The target was the sulfur carrier protein ThiS from Aeromonadales: MKIRFNQEKDIELKDGTTLIELLKELGLYKDGVAVAIDESIVKKADFENYVLKDGMNVDIFNMVSGG

The starting nanobody, numbered sequentially along its chain, was: QVQLVESGGGSAQPGGSLRLSCAVSGSIGGILYAGWFRQAPGKQRELVARIDVVEDEINYADSVKGRFTISRDNGWNTVYLQSNSLKPEDSAVYYCNVARYVRAVGEIQDYWGQGTQVTVSS

Co-folded model of the target and the binder:
Amino acid sequence: MKIRFNQEKDIELKDGTTLIELLKELGLYKDGVAVAIDESIVKKADFENYVLKDGMNVDIFNMVSGG
Amino acid sequence: QVQLVESGGGSAQPGGSLRLSCAVSGSIGGILYAGWFRQAPGKQRELVARIDVVEDEINYADSVKGRFTISRDNGWNTVYLQSNSLKPEDSAVYYCNVARYVRAVGEIQDYWGQGTQVTVSS
């Protein structure tokens, strides 16, 4: 299956890949990272059980605790 | 894209209560934080209470813990701050704030209300 990463590129994934597995593969599973899927925020507690599906827009970004 | 309008401010006696409301309209998808800040004359704006959607947590300033309660309705149409056991030190302008991920620009944007004055007599 494929997902759209940060509106920049498609990533090919095994069917049944979870959001946390994607984050770990990309080196982005760390404090201060947030995820929106099709503009909906995914709670961090849901990352492990969030099953990705073909065609999802996955936006992964840093939450800037500014100053 | 998002408009915030505070209400419920005013004058209170020490030990009194006020319930602040923040009406939220516009595009509410992607809300990361919703909360209340305050600013007293000559001081920096400070966080009072925040709902953190990502961590699924509520955070309070130490100075208001146990006295103030933040909440919201299910549709993000209104964010509330129940302010109990008010002290003169709580006198400030209170601002509603929402931080939202805006996919069209790939950025987090902050939105602020106009503020509502809370005055607790000394």
């Amino acid at each position: 299956m494929k997902i759209r990463f940060n509106q920049e590129k498609d990533i090919e994934l095994k069917d049944g890949t979870t959001l946390i597995e994607l984050l770990k593969e990309l080196g982005l599973y760390k404090d201060g990272v947030a995820v929106a899927i099709d503009e909906s925020i995914v709670k961090k507690a849901d990352f492990e059980n969030y099953v990705l599906k073909d065609g999802m827009n996955v936006d992964i970004f840093n939450m800037v605790s500014g100053g | 894209q998002v408009q915030l309008v505070e209400s419920g401010g005013g004058s209170a006696q020490p030990g009194g209560s006020l319930r602040l409301s923040c009406a939220v309209s516009g595009s509410i998808g992607g809300i990361l934080y919703a909360g209340w800040f305050r600013q007293a004359p000559g001081k920096q704006r400070e966080l009072v209470a925040r709902i953190d959607v990502v961590e699924d947590e509520i955070n309070y300033a130490d100075s208001v813990k146990g006295r103030f309660t933040i909440s919201r309705d299910n549709g993000w149409n209104t964010v509330y701050l129940q302010s109990n056991s008010l002290k003169p030190e709580d006198s400030a302008v209170y601002y509603c704030n929402v931080a939202r991920y805006v996919r069209a620009v790939g950025e987090i944007q902050d939105y602020w209300g106009q503020g509502t004055q809370v005055t607790v007599s000394s």

Every structure here was predicted, and every verdict on binding came from scoring those models, not from measurement.

Round 1 changed the nanobody's Val53 to Ala in CDR2 and Arg103 to Lys in CDR3. The variant was a far poorer predicted binder, with no reliable pose, and was dropped. Val53 had rested on the target's Ile41, while Arg103 had formed a salt bridge with Asp59, hydrogen-bonded to Asn57 and the backbone of Gln7, and lain against Glu39. Lysine kept the charge with fewer hydrogen-bond donors, and alanine offered less nonpolar surface, but their effects could not be separated.

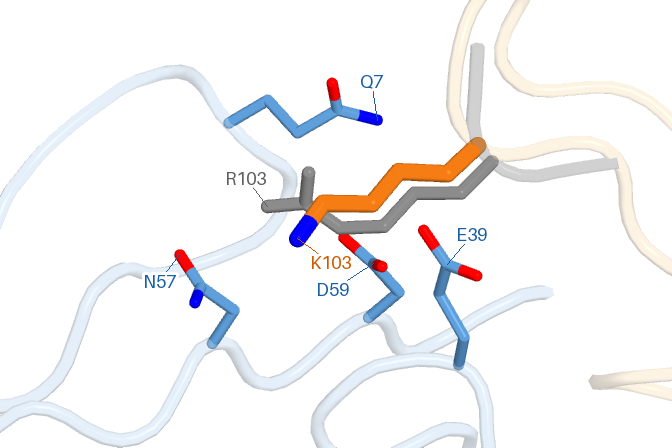
Arg103 to Lys beside Gln7, Glu39, Asn57 and Asp59, with the old side chain gray, the new one orange and target residues blue. Dashes in these pictures mark polar contacts in a single prediction; only those that persist from model to model count as bonds in the text.

In round 2, Glu55 to Asp with Tyr101 to Met brought a large predicted loss and no trustworthy complex. Glu55, in CDR2, had paired with Lys44 on a target helix, and the shorter aspartate may have fallen short. Tyr101, in CDR3, had covered the target's strand residues Ala36, Asp59 and Phe61, a surface that probably suited a flat ring better than a flexible chain.

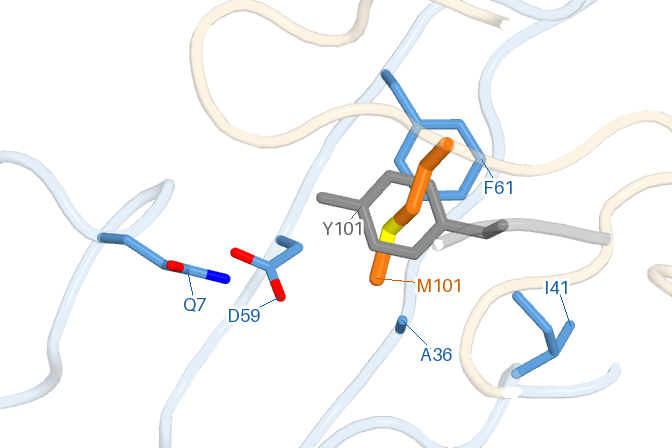
Tyr101 to Met near the target's Ala36, Asp59 and Phe61.

Round 3 combined Tyr33 to Trp with Tyr101 to Leu, and predicted affinity was much lower. No convincing pose emerged. Tyr33, in CDR1, had leaned on the target's Met63, where tryptophan may have been too bulky. Leucine kept position 101 hydrophobic but gave up the aromatic face next to the target's Phe61.

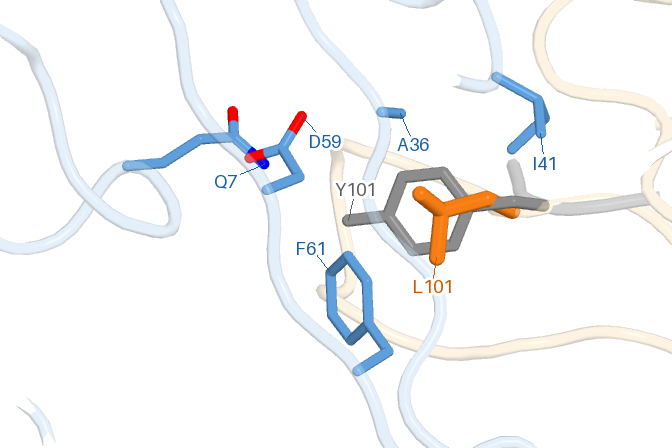
Tyr101 to Leu with the target's Ala36, Ile41, Asp59 and Phe61.

Val54 to Gln and Arg103 to Tyr, in round 4, were predicted to bind far worse, leaving the docking uncertain. Val54, in CDR2, had nestled among the target's Ala34, Lys44 and Met63, with a backbone hydrogen bond to Lys44. Glutamine put a polar amide in that largely nonpolar spot, while tyrosine removed the positive charge facing the target's Asp59.

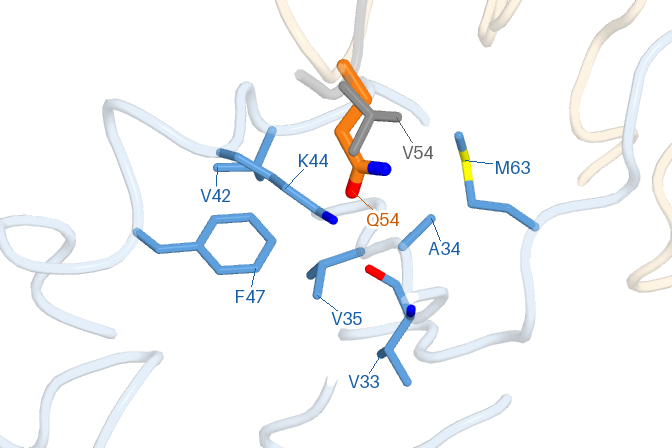
Val54 to Gln among the target's Ala34, Lys44 and Met63.

Round 5 made Tyr33 to Phe and Arg103 to Ser, and predicted binding was essentially unchanged, so the starting sequence remained the working design. Phe33 still met the target's Met63, suggesting that the hydroxyl was dispensable. Ser103 replaced the arginine's whole network with a hydrogen bond to the target's Glu39. For all its contacts, then, the arginine was not essential, at least alongside Phe33.

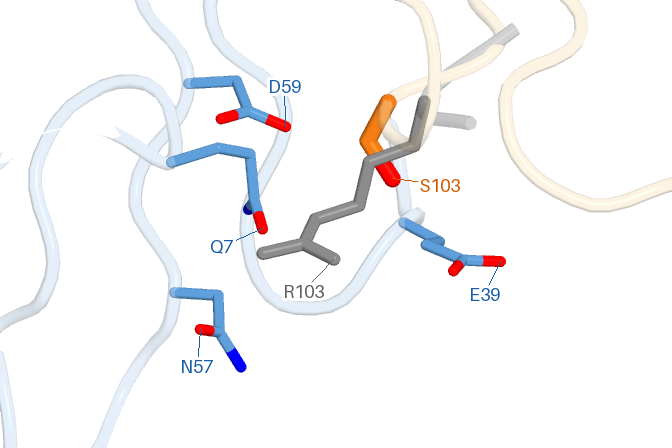
Arg103 to Ser near the target's Gln7, Glu39, Asn57 and Asp59.

With Leu32 to Met and Tyr101 to Met, round 6 was greatly inferior by the score and could not be placed reliably. Leu32, in CDR1, had sat against the target's Ile41 and Phe61. Both changes put flexible chains beside Phe61, which may have loosened the fit around that ring.

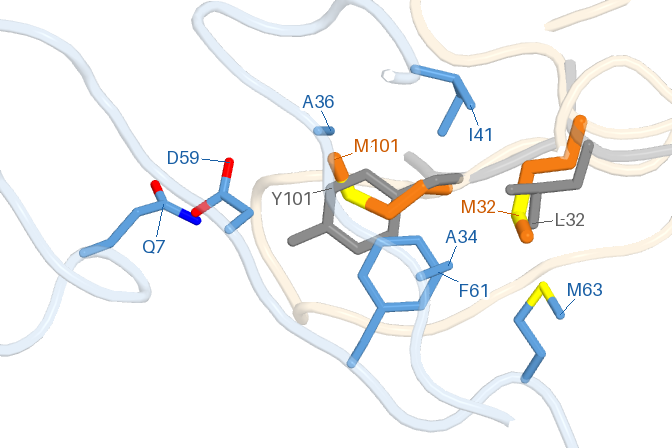
Leu32 to Met and Tyr101 to Met around the target's Ile41, Asp59 and Phe61.

Round 7 paired Leu32 to Tyr with Tyr101 to Arg, giving a much poorer predicted binder without a dependable pose. Arginine could in principle have paired with the target's Asp59, but it also brought charge to the nonpolar Ala36 and Phe61. A larger ring at position 32 evidently did not compensate.

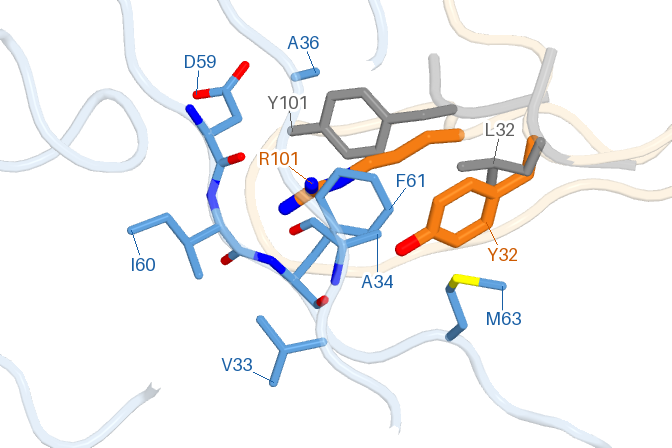
Leu32 to Tyr and Tyr101 to Arg, laid onto the earlier design's pose, near the target's Ala36, Asp59 and Phe61.

Round 8 changed Ile31 to Gln and Val53 to Phe, and predicted affinity was lower. CDR1 position 31 only grazed the target's Ile41 with either side chain. Phe53, however, gave up the valine's packing on Ile41 and merely brushed the target's Lys43. That lost contact was a plausible cause, though the glutamine could have contributed.

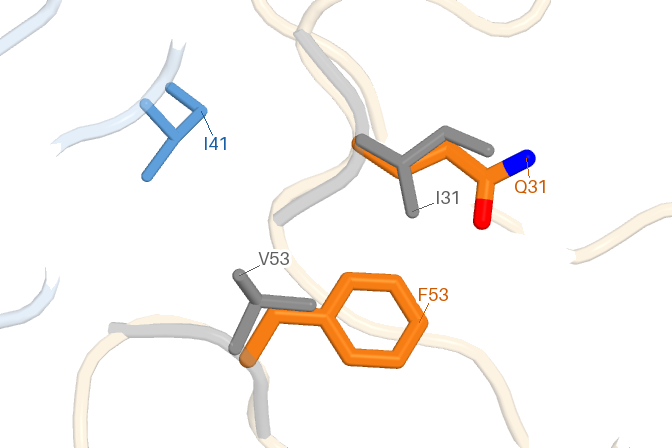
Val53 to Phe and Ile31 to Gln beside the target's Ile41.

Leu32 to Gly with Tyr101 to Arg made round 9 a large predicted loss, with no credible binding arrangement. Glycine removed the side chain that had spanned the target's Ile41 and Phe61, so two nonpolar partners of Phe61 went at once.

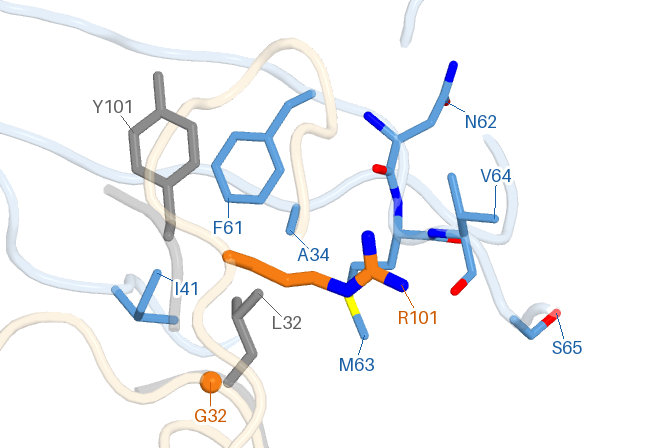
Tyr101 to Arg and Leu32 to Gly, laid onto the earlier design's pose, with the target's Ile41, Phe61 and Met63.

In round 10, the design carrying Tyr101 to Arg and Ile108 to Leu was predicted to bind far worse. Its pose was unreliable. Ile108, in CDR3, had lain against the target's Phe61 and Met63, and leucine only moved the branch point. Arg101 had now fared badly with three different partners, which pointed toward position 101.

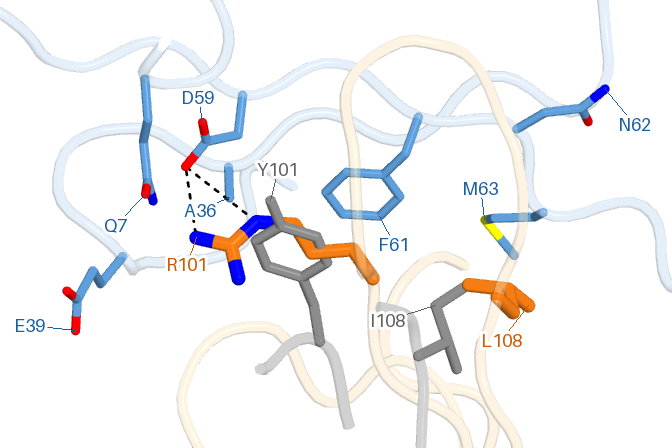
Tyr101 to Arg and Ile108 to Leu near the target's Asp59, Phe61 and Met63.

Round 11 introduced Gly30 to Lys and Tyr101 to Leu; predicted affinity fell steeply and no pose was well supported. Gly30, in CDR1, had made a backbone-to-backbone hydrogen bond with the target's Glu39. Lysine offered that acid a complementary charge, but any benefit was hidden in a variant that also lacked the Tyr101 ring.

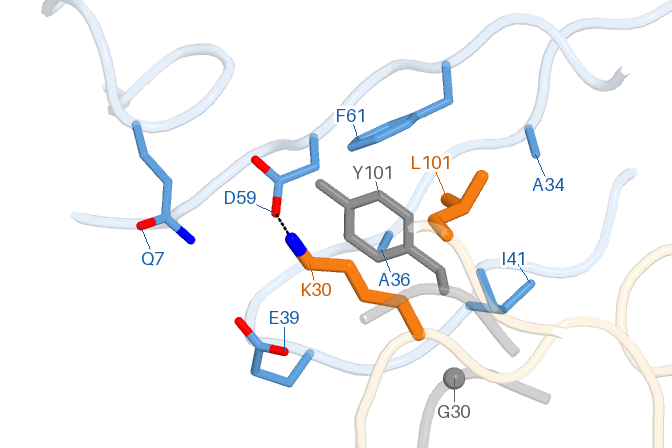
Gly30 to Lys and Tyr101 to Leu with the target's Glu39, Ile41, Asp59 and Phe61.

Round 12 combined Tyr101 to Leu with Ile108 to Leu and was far inferior by the score, again without a settled pose. Both residues facing this part of the target's Phe61 stayed hydrophobic, so shape probably mattered as well as greasiness.

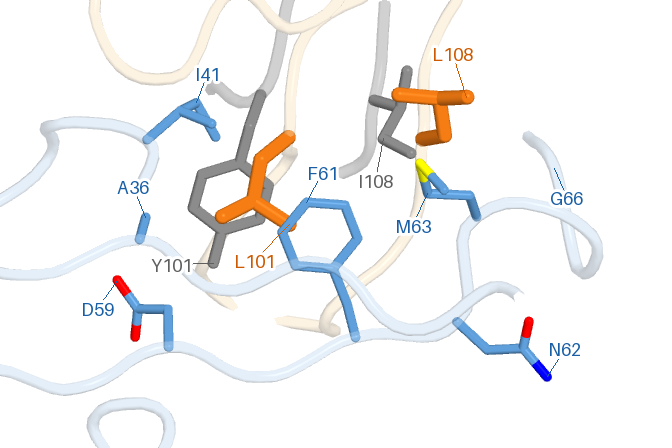
Tyr101 to Leu and Ile108 to Leu beside the target's Ala36, Phe61 and Met63.

Gly30 to Arg and Ile31 to Trp gave a poorer predicted binder in round 13. Arg30 lay against the target's Glu39 without forming a salt bridge, and the glycine's backbone hydrogen bond was gone. Trp31 only skimmed the target's Ile41, from which the nanobody's Val53 also drew away. The added bulk seemed to disturb more than it contributed, and the working design stayed as it was.

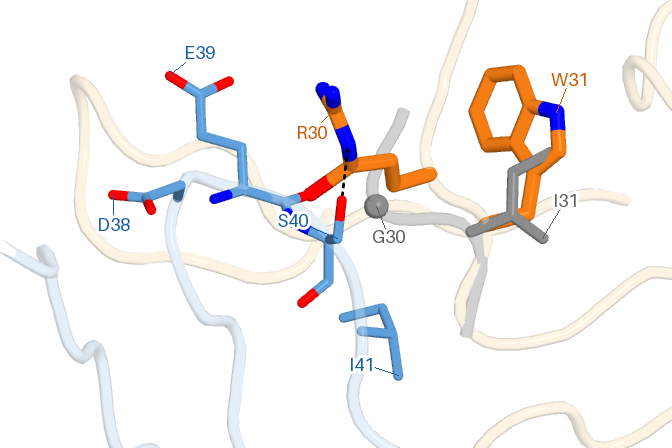
Gly30 to Arg and Ile31 to Trp near the target's Glu39 and Ile41.

Round 14 changed Leu32 to Ile and Ile108 to Val, a predicted gain that became the working design. Ile32 kept the target's Ile41 and Phe61 and added Met63. Val108 kept Phe61 and Met63 and reached the target's Ser65, which also gained a hydrogen bond from the nanobody's Asp110. These compact, beta-branched side chains may have let the two loops settle more closely, although neither was tested alone.

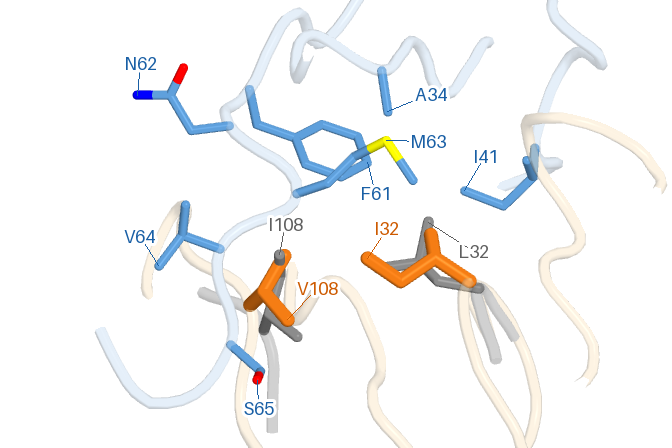
Ile108 to Val and Leu32 to Ile around the target's Ile41, Phe61, Met63 and Ser65.

On that background, round 15 made Tyr101 to Met and Arg103 to His, and the variant was predicted to bind much worse, with no reliable pose. In the working design, both original residues had contacted the target's Asp59, and Tyr101 still lay on Phe61. Methionine lacked the ring, and the short, mostly neutral histidine was unlikely to preserve the salt bridge.

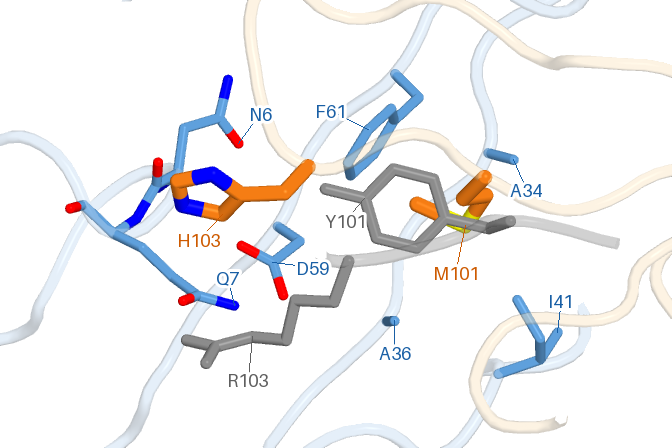
Arg103 to His and Tyr101 to Met near the target's Gln7, Asp59 and Phe61.

Round 16, Tyr33 to Trp with Tyr101 to Val, was another large predicted loss and yielded no convincing complex. Valine was probably too short to cover the target's Asp59 and Phe61. Trp33, facing the target's Met63, had only ever appeared alongside a change at 101, so its own effect remained unknown.

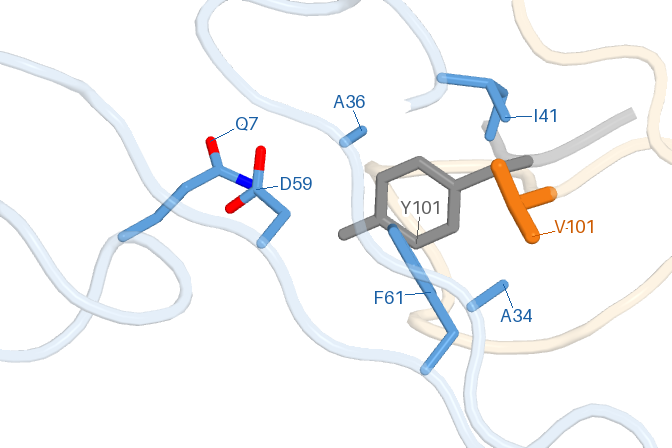
Tyr101 to Val with the target's Ala36, Asp59 and Phe61.

Predicted affinity was lower for round 17's Gly30 to Ser and Val54 to Ile. Gly30 had only grazed the target's Glu39 and Ile41 in the working design, whereas Ser30 hydrogen-bonded to the Glu39 backbone and packed on Ile41. Ile54 kept its backbone bond to the target's Lys44 but traded packing there for Ile41, and the nanobody's Tyr33 lost Met63. The extra carbon may have shifted the fit enough to outweigh the new contacts.

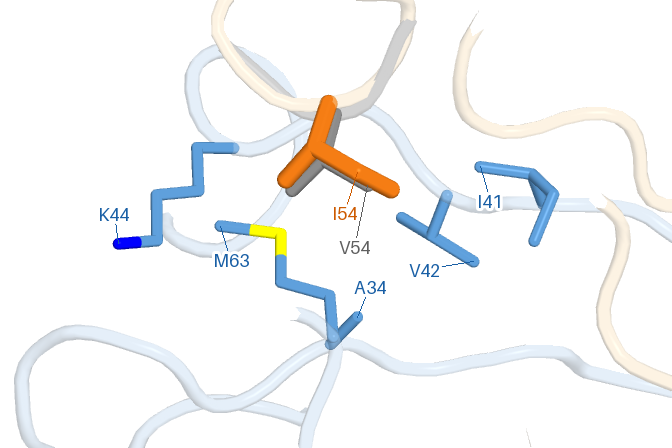
Val54 to Ile among the target's Ala34, Ile41, Lys44 and Met63.

Round 18 brought Gly30 to Val and Asp56 to Gln, and the result was a far poorer predicted binder. Val30 gained packing on the target's Glu39 and Ile41. In CDR2, the neutral Gln56 still touched the target's Lys43 but lost the aspartate's salt bridge. The nanobody's Tyr33 also parted from Met63, and its Arg103 from Asn57. The missing charge was a likely cause, though a rigid valine could also have strained CDR1.

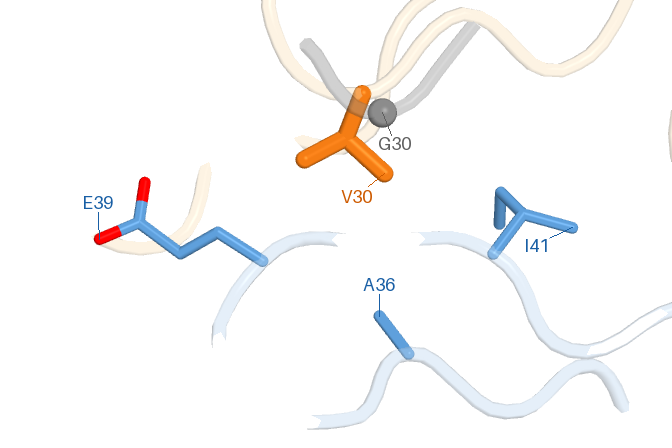
Gly30 to Val beside the target's Ala36, Glu39 and Ile41.

Round 19 changed Gly30 to Met and Asp56 to Glu. The variant was superior by the score and became the working design. Met30 packed against the target's Glu39 and Ile41, and Glu56 preserved the salt bridge to Lys43. The nanobody's Val53 lost Ile41 and its Arg103 lost Asn57, so neither contact appeared essential. The contrast with round 18 suggested a value in keeping the acid, but the two variants also differed at position 30.

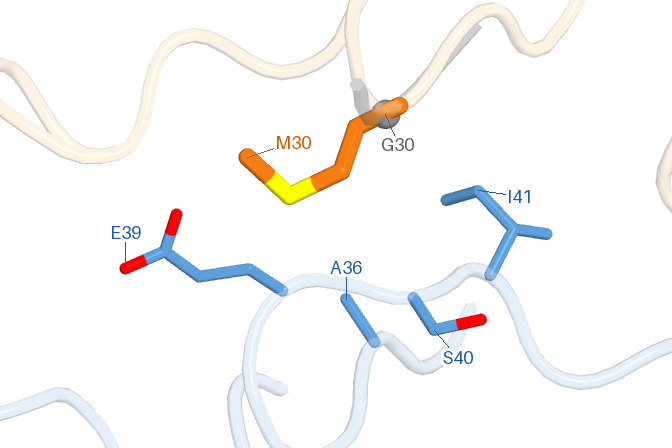
Gly30 to Met beside the target's Glu39, Ser40 and Ile41.

The round 19 design was the best overall, carrying Gly30 to Met, Leu32 to Ile, Asp56 to Glu and Ile108 to Val. It was predicted to bind far better than the start, with a confidently modelled interface.

Its sequence was: QVQLVESGGGSAQPGGSLRLSCAVSGSIGMIIYAGWFRQAPGKQRELVARIDVVEEEINYADSVKGRFTISRDNGWNTVYLQSNSLKPEDSAVYYCNVARYVRAVGEVQDYWGQGTQVTVSS

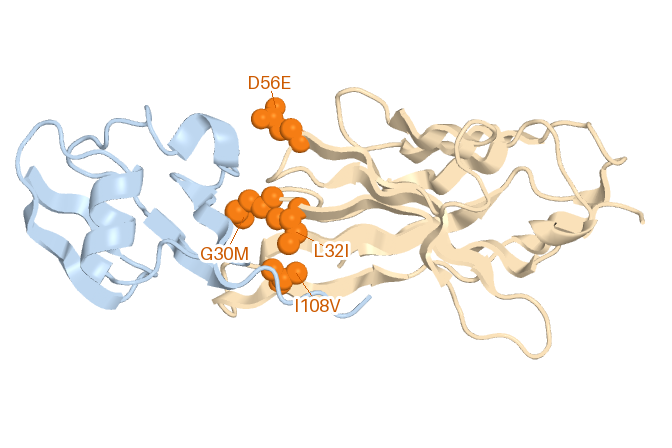
The whole final complex, with the target pale blue, the nanobody pale orange and side chains that differ from the start as orange spheres.

The predictions favored close nonpolar cover of the target's Ile41, Phe61 and Met63. On the nanobody, that meant compact branched side chains at 32 and 108, valine at 54, and tyrosine or phenylalanine at 33. Methionine at 30 extended the cover toward the target's Glu39. Tyrosine at 101, over the target's Asp59 and Phe61, looked the most important residue to keep: every variant with Met, Leu, Arg or Val there lost its pose, although each carried a second change and no other aromatic was tried.

Around that core, the predictions favored acids at nanobody positions 55 and 56, facing the target's Lys44 and Lys43, with glutamate at both in the best design. Arg103 supplied the opposite charge for the target's Asp59, though serine was tolerated alongside Phe33. The things to avoid, all inferred from paired changes, were removing the ring at 101, neutralizing 56, putting a larger or polar residue at 54, and adding bulky aromatics at 31 or 53.